A minibinder against uracil phosphoribosyltransferase

The binder covered a surface of Acinetobacter baumannii uracil phosphoribosyltransferase made of helices, strands and connecting loops, where aliphatic and aromatic side chains lay among charged ones. The 77-residue minibinder met this surface with its first two helices and the loop between them.

Target sequence: MAIQEIRHPLIRHKLGLLRRADISTKNFRELAQEVTMLLTYEATKDLPVVDCEIEGWAGNVTTQRIAGKKITIVPILRAGIGMLDGVLNLIPSAKVSVLGLERDEATLEVRTYYKKLVPDVANRIAMIIDPMLATGNSLVAAIDVLKASGCKDIRVMVLVAAPEGIAKVETAHPDIQLYTASIDNGLNEHGYIVPGLGDAGDKIFGSVQKD

Starting binder sequence: ERLTDSQRWVLRSVVRIARHMDDPNDTRFLASVFADLMGEAGFTVTDDQKAAVAEVFREELGSDFEELAEAVNEALS

Backbone model:
């Protein structure tokens, strides 16, 4: 598994703000979007380009455009929605495919409750977005769904990741690309990433009284 | 009465999904997503808020709006 912790000073600064216990919902959403844009920039640096001719203001110009596979964004509901605008602001032509995943309390297995993939997902780069990679169970399940649908180029962007979740995903799917703003210390006894962001879903949706 | 900032953000997020999905007219799915995200935000939608939701959808989705608004209202009932 190709893993990249993007240590750019702007990302480190914005992530520090995201970690504040007293951060507002509005600021959290805006900063999550900004970090996601920077991760998207890094996650697409290998896209192929081709020359093309355009009519510029002073005549014909040879320039470049992105070639190769189109993109589908795969936000993991619910919290992944908080990163969606960060990708779409850079790649407005991308499609969105929706996955909703939940854990079966009896078996602890992850199951899909929403699966709305674009029909040509097998021919697209799938960019999975989720604020946190904690245990890795949801991400492994999401990649399983995409691989079962024939997707070959799977890239993941998270804001923070635990080493435990990284190891889980690497064992199950060594062939994907993972981008994160931080690899944090690990999981606490409740499965939360430390130092982490707290509950990213609560901070994105403004639900401060969530169980 | 008026939608909260979080409710409004959820609504605009569903509109962004609709505009970038393969089938933006899958109003039952979109309504289900909206209801799911609103539940995460921890609130119910009042009748006045349903009218405000309908207005946002009308502005954002145009001619397909009424089906989505109806599906959303059913999901919130």

Each mutant was made from the best design so far, and its replacements were carried forward only where stated. All structures and binding effects described here came from computation, not from measurement.

1. Compared with the starting design, the binder carrying aspartate 5 to glycine, glutamate 40 to methionine and aspartate 47 to glutamate showed essentially no change in predicted affinity. In helix 2, Glu40 had formed a salt bridge with target Arg78. Methionine gave this up but still lay against target Arg78 and Phe205 and reached Gly201, so nonpolar contact may have compensated. Binder position 5 only grazed the target, and position 47 made no lasting contact.

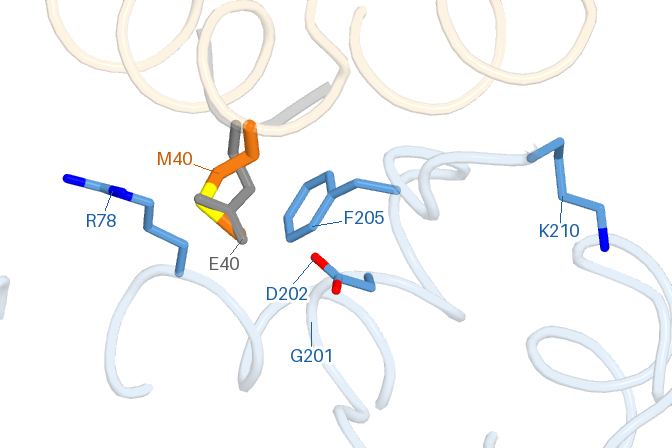
Glutamate 40 to methionine, with the old side chain gray, the new one orange, and target residues including Arg78, Gly201 and Phe205 blue. Here and below, any dashes link polar atoms that lie close in one sampled model; only those that persist from model to model count as bonds in the text.

2. The mutant with tryptophan 9 to phenylalanine, serine 32 to proline and glutamate 74 to arginine was predicted to bind about equally well. In helix 1, the smaller ring lost target Gly82 but kept Arg29, Ile81, Ile204 and Phe205, suggesting that either aromatic residue could cover this largely hydrophobic patch. Binder Pro32 lost serine's hydrogen bonds to target Tyr114, while position 74 stayed off the interface.

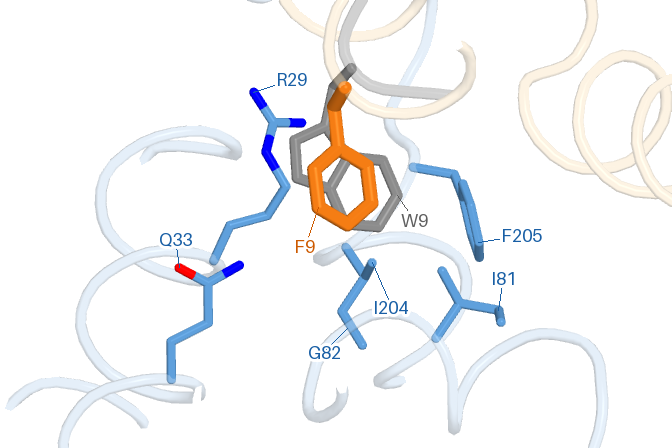
Tryptophan 9 to phenylalanine, beside target Arg29, Ile81, Gly82, Ile204 and Phe205.

3. The sequence containing threonine 46 to serine and aspartate 47 to glutamate bound, as modelled, with much the same tightness. Both replacements were conservative, and neither position, in a loop and helix 3 respectively, held a steady contact with the target.

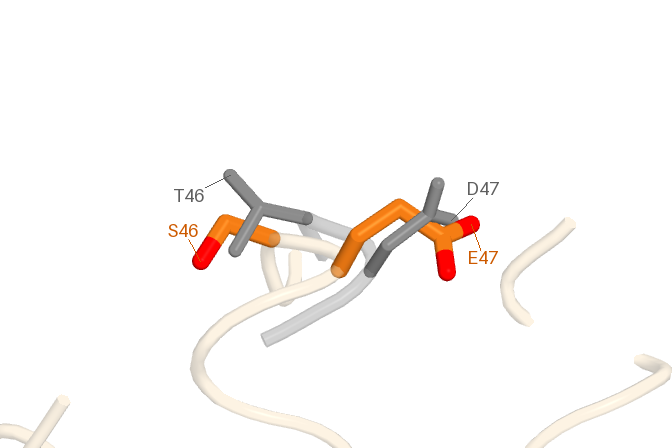
Threonine 46 to serine and aspartate 47 to glutamate, with no target residue near enough to draw.

4. When introduced together, isoleucine 17 to tyrosine and leucine 37 to tryptophan greatly impaired predicted binding. Both aliphatic residues had rested on target Ile81, from helices 1 and 2 respectively. The tyrosine exchanged target Ile81 for Val98, which binder Phe29 no longer touched, and the tryptophan exchanged target Phe205 for Leu77. The larger rings may have crowded the centre of the interface, although their effects could not be separated.

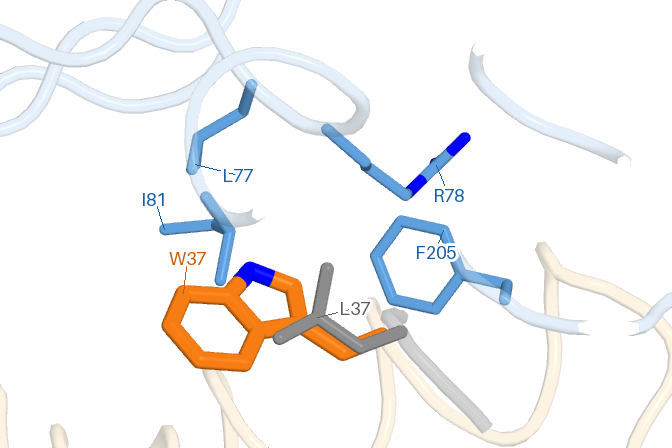
Leucine 37 to tryptophan, among target Leu77, Arg78, Ile81 and Phe205.

5. With histidine 20 to phenylalanine and serine 32 to tryptophan, the modelled interface became neither stronger nor weaker. In helix 1, Phe20 lost histidine's hydrogen bond to target Pro92 and its contact with Lys95. It kept the packing against target Leu88 and Val96 and the backbone hydrogen bond with Val96, which perhaps mattered more. Binder Trp32 spread across target Tyr113 and Tyr114, while binder Asp36 lost its hydrogen bond to the former.

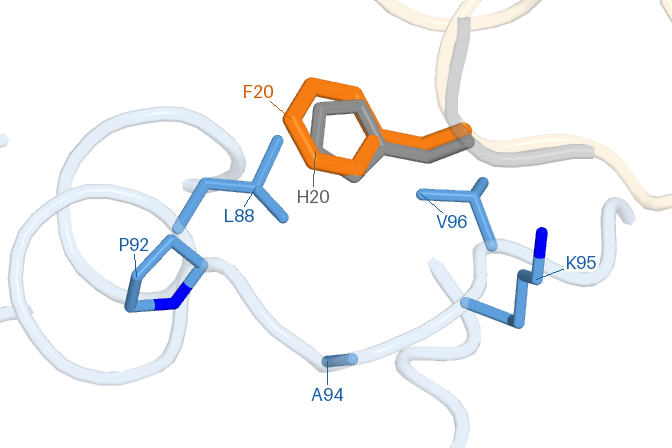
Histidine 20 to phenylalanine, near target Leu88, Pro92, Lys95 and Val96.

6. After aspartate 47 to glutamate and alanine 52 to glutamate, the predicted affinity was higher. Neither helix 3 position engaged the target, so the contacts did not explain the gain. Binder Glu47 had already appeared in two neutral mutants, which pointed toward Glu52 without isolating it. Both replacements were carried forward.

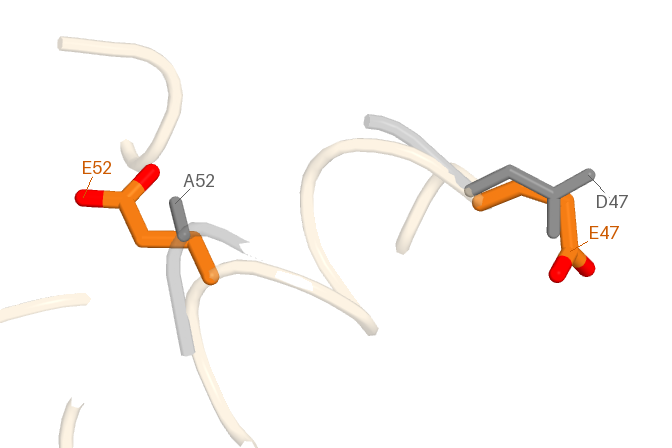
Aspartate 47 and alanine 52, each to glutamate, with no target residue close enough to show.

7. Compared with the best design so far, the binder carrying serine 6 to glutamate, leucine 37 to tyrosine and alanine 41 to tryptophan showed a loss of predicted affinity. In helix 1, position 6 switched its hydrogen bond from target Arg29 to Thr25. Binder Tyr37 added a hydrogen bond to the backbone of target Arg78, and the tryptophan reached beyond target Phe205 to residues including Asp202 and Val208. Burying polar groups and accommodating larger rings may have cost more than the new contacts returned.

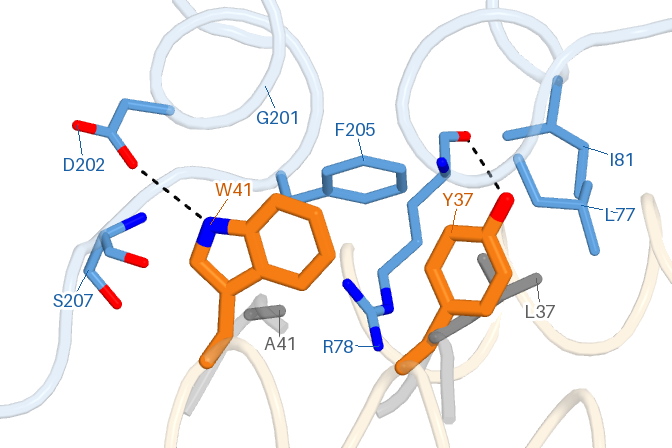
Alanine 41 to tryptophan and leucine 37 to tyrosine, with target Arg78, Ile81, Asp202 and Phe205.

8. The mutant with leucine 3 to methionine and threonine 46 to serine was expected to bind about equally well. Neither loop position had a stable partner on the target before or after, and the contact shifts elsewhere had no evident net effect.

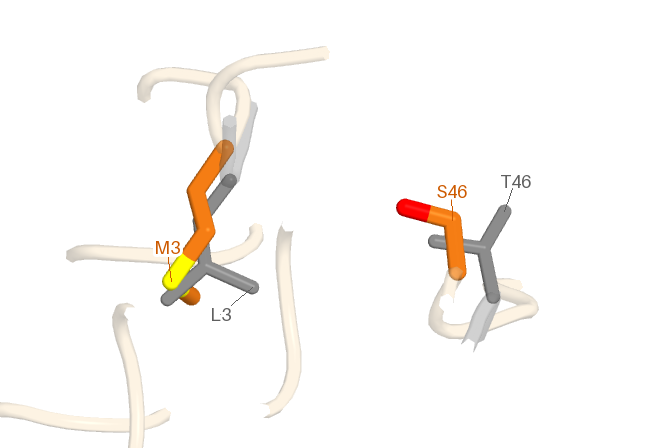
Leucine 3 to methionine and threonine 46 to serine, with no target residue within drawing range.

9. The sequence containing tryptophan 9 to aspartate, aspartate 22 to valine and phenylalanine 29 to methionine was computed to bind more loosely. Binder Asp9 lost all of tryptophan's packing and put a negative charge near target Glu30. In the loop, Val22 let go of target Pro119. In helix 2, Met29 only brushed target Lys116, whereas phenylalanine had covered it along with Val98 and Tyr114. The binder shifted on the target, plausibly because two aromatic anchors were removed at once.

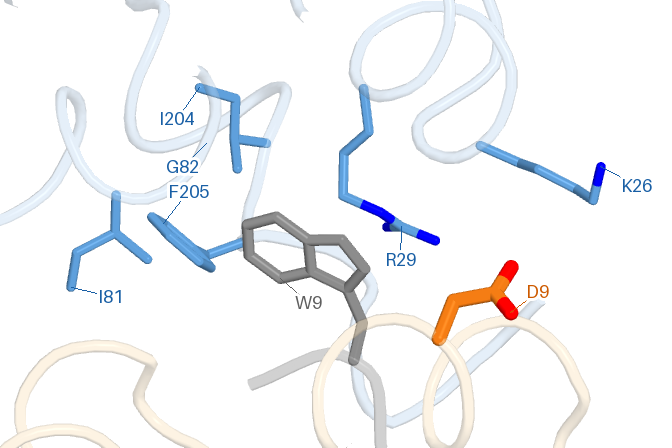
Tryptophan 9 to aspartate, facing target Arg29, Ile81, Ile204 and Phe205.

10. Introducing serine 32 to aspartate, phenylalanine 43 to leucine and alanine 69 to glutamate slightly improved predicted binding. Binder Asp32 kept the packing and backbone hydrogen bond with target Tyr114 but lost serine's other hydrogen bond. Loop position 43 gave up a glancing contact with target Phe205 and Gly206, and position 69 in helix 4 remained off the interface. The contacts offered no clear reason for the small gain. All three replacements were kept.

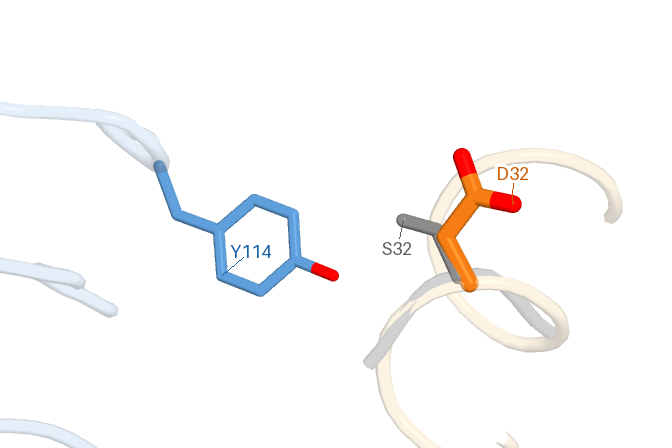
Serine 32 to aspartate, next to target Tyr114.

11. With arginine 19 to glutamate, aspartate 32 back to serine and leucine 43 to tyrosine, the modelled interface stayed about as strong. Binder Ser32 regained its extra hydrogen bond to target Tyr114. The new tyrosine lay against target Phe205 and Val208 and bonded to the Phe205 backbone, while binder position 19 had no steady partner. The added bonds brought no net benefit, perhaps because they merely replaced bonds to water.

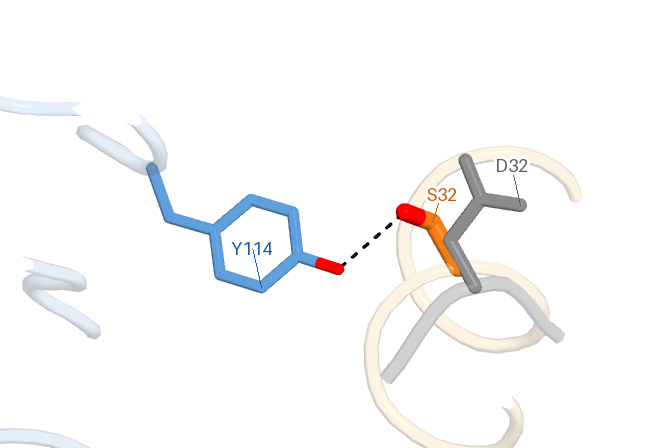
Aspartate 32 to serine, next to target Tyr114.

12. After isoleucine 17 to tyrosine and valine 33 to phenylalanine, the computed affinity was lower. In helix 2, Phe33 added a contact with target Ile81, which binder Tyr17 and Trp9 both lost. As in mutant 4, the tyrosine reached target Val98 while binder Phe29 parted from it. The repetition suggested that tyrosine was too bulky here, though it was never tested alone.

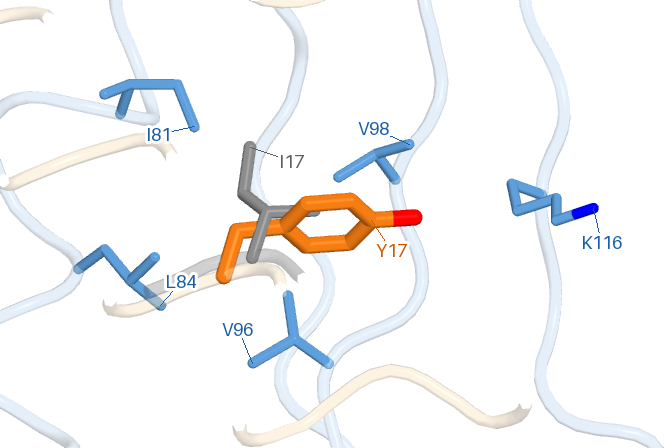
Isoleucine 17 to tyrosine, among target Ile81, Leu84, Val96 and Val98.

13. Relative to the best design so far, the binder carrying leucine 3 to methionine, asparagine 25 to aspartate and glutamate 60 to alanine showed a gain in predicted affinity. None of these positions, two in loops and one in helix 3, touched the target steadily, so the effect was presumably indirect. In helix 1, Ser6 and Val10 recovered contacts with target Phe205, as did binder Ile17 with target Val96. All three replacements were retained.

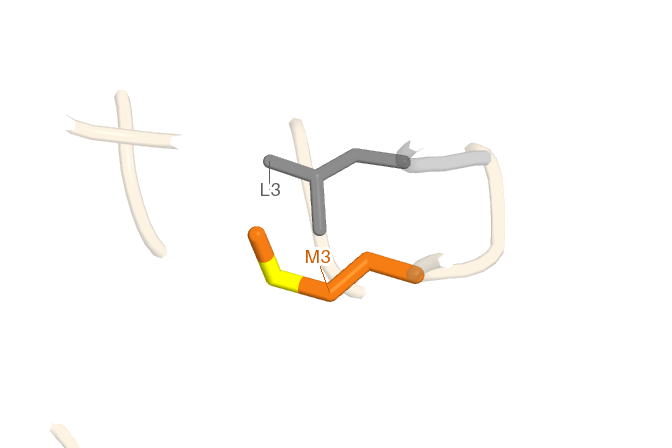
Leucine 3 to methionine, with no target residue near enough to appear.

14. The mutant with serine 13 to aspartate and aspartate 32 to phenylalanine was predicted to bind far worse. In helix 1, Asp13 formed a salt bridge with target Arg29 but pressed against Ile81, which serine had only skimmed. Binder Ser6 lost both its hydrogen bonds, binder Trp9 left target Ile81, and position 32 lost its backbone hydrogen bond to target Tyr114. Because mutant 5 had tolerated a large ring at position 32, a carboxylate against a hydrophobic surface seemed the likelier cause, though this remained unproven.

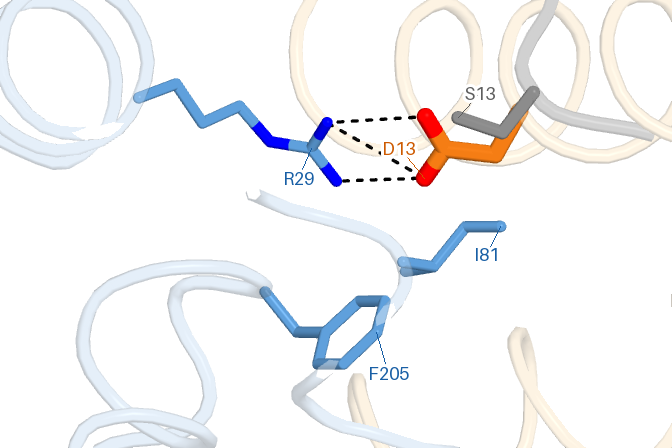
Serine 13 to aspartate, beside target Arg29, Ile81 and Phe205.

The best design overall was mutant 13, which was predicted to bind far better than the start. It had accumulated Met3, Asp25, Asp32, Leu43, Glu47, Glu52, Ala60 and Glu69, of which only Asp32 steadily contacted the target.

Final binder sequence: ERMTDSQRWVLRSVVRIARHMDDPDDTRFLADVFADLMGEAGLTVTEDQKAEVAEVFREALGSDFEELEEAVNEALS

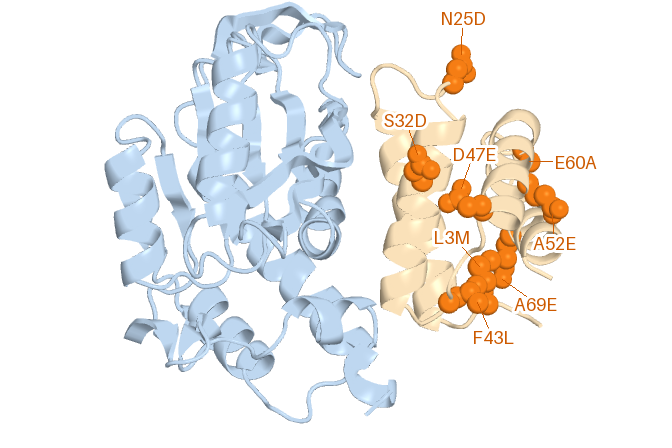
The final complex, with the target pale blue, the binder pale orange and side chains that differ from the start as orange spheres.

The predictions favored preserving a hydrophobic centre. This meant an aromatic residue at binder position 9 over target Ile81 and Phe205, phenylalanine at 29 against target Val98 and Tyr114, and aliphatic residues at 10, 17, 33 and 37. Around it, binder Arg16, Asp26 and Asp36 paired with target Asp85, Lys116 and Arg78, respectively, although these pairs were never varied, and binder Ser6 supplied hydrogen bonds. Binder positions 20, 32 and 40 accepted some quite different side chains, and the gains came with replacements lying mostly outside the interface. On the evidence of combined replacements, the predictions favored avoiding large rings at binder positions 17 and 37 and acidic residues at 6, 9 and 13, even where these offered new contacts.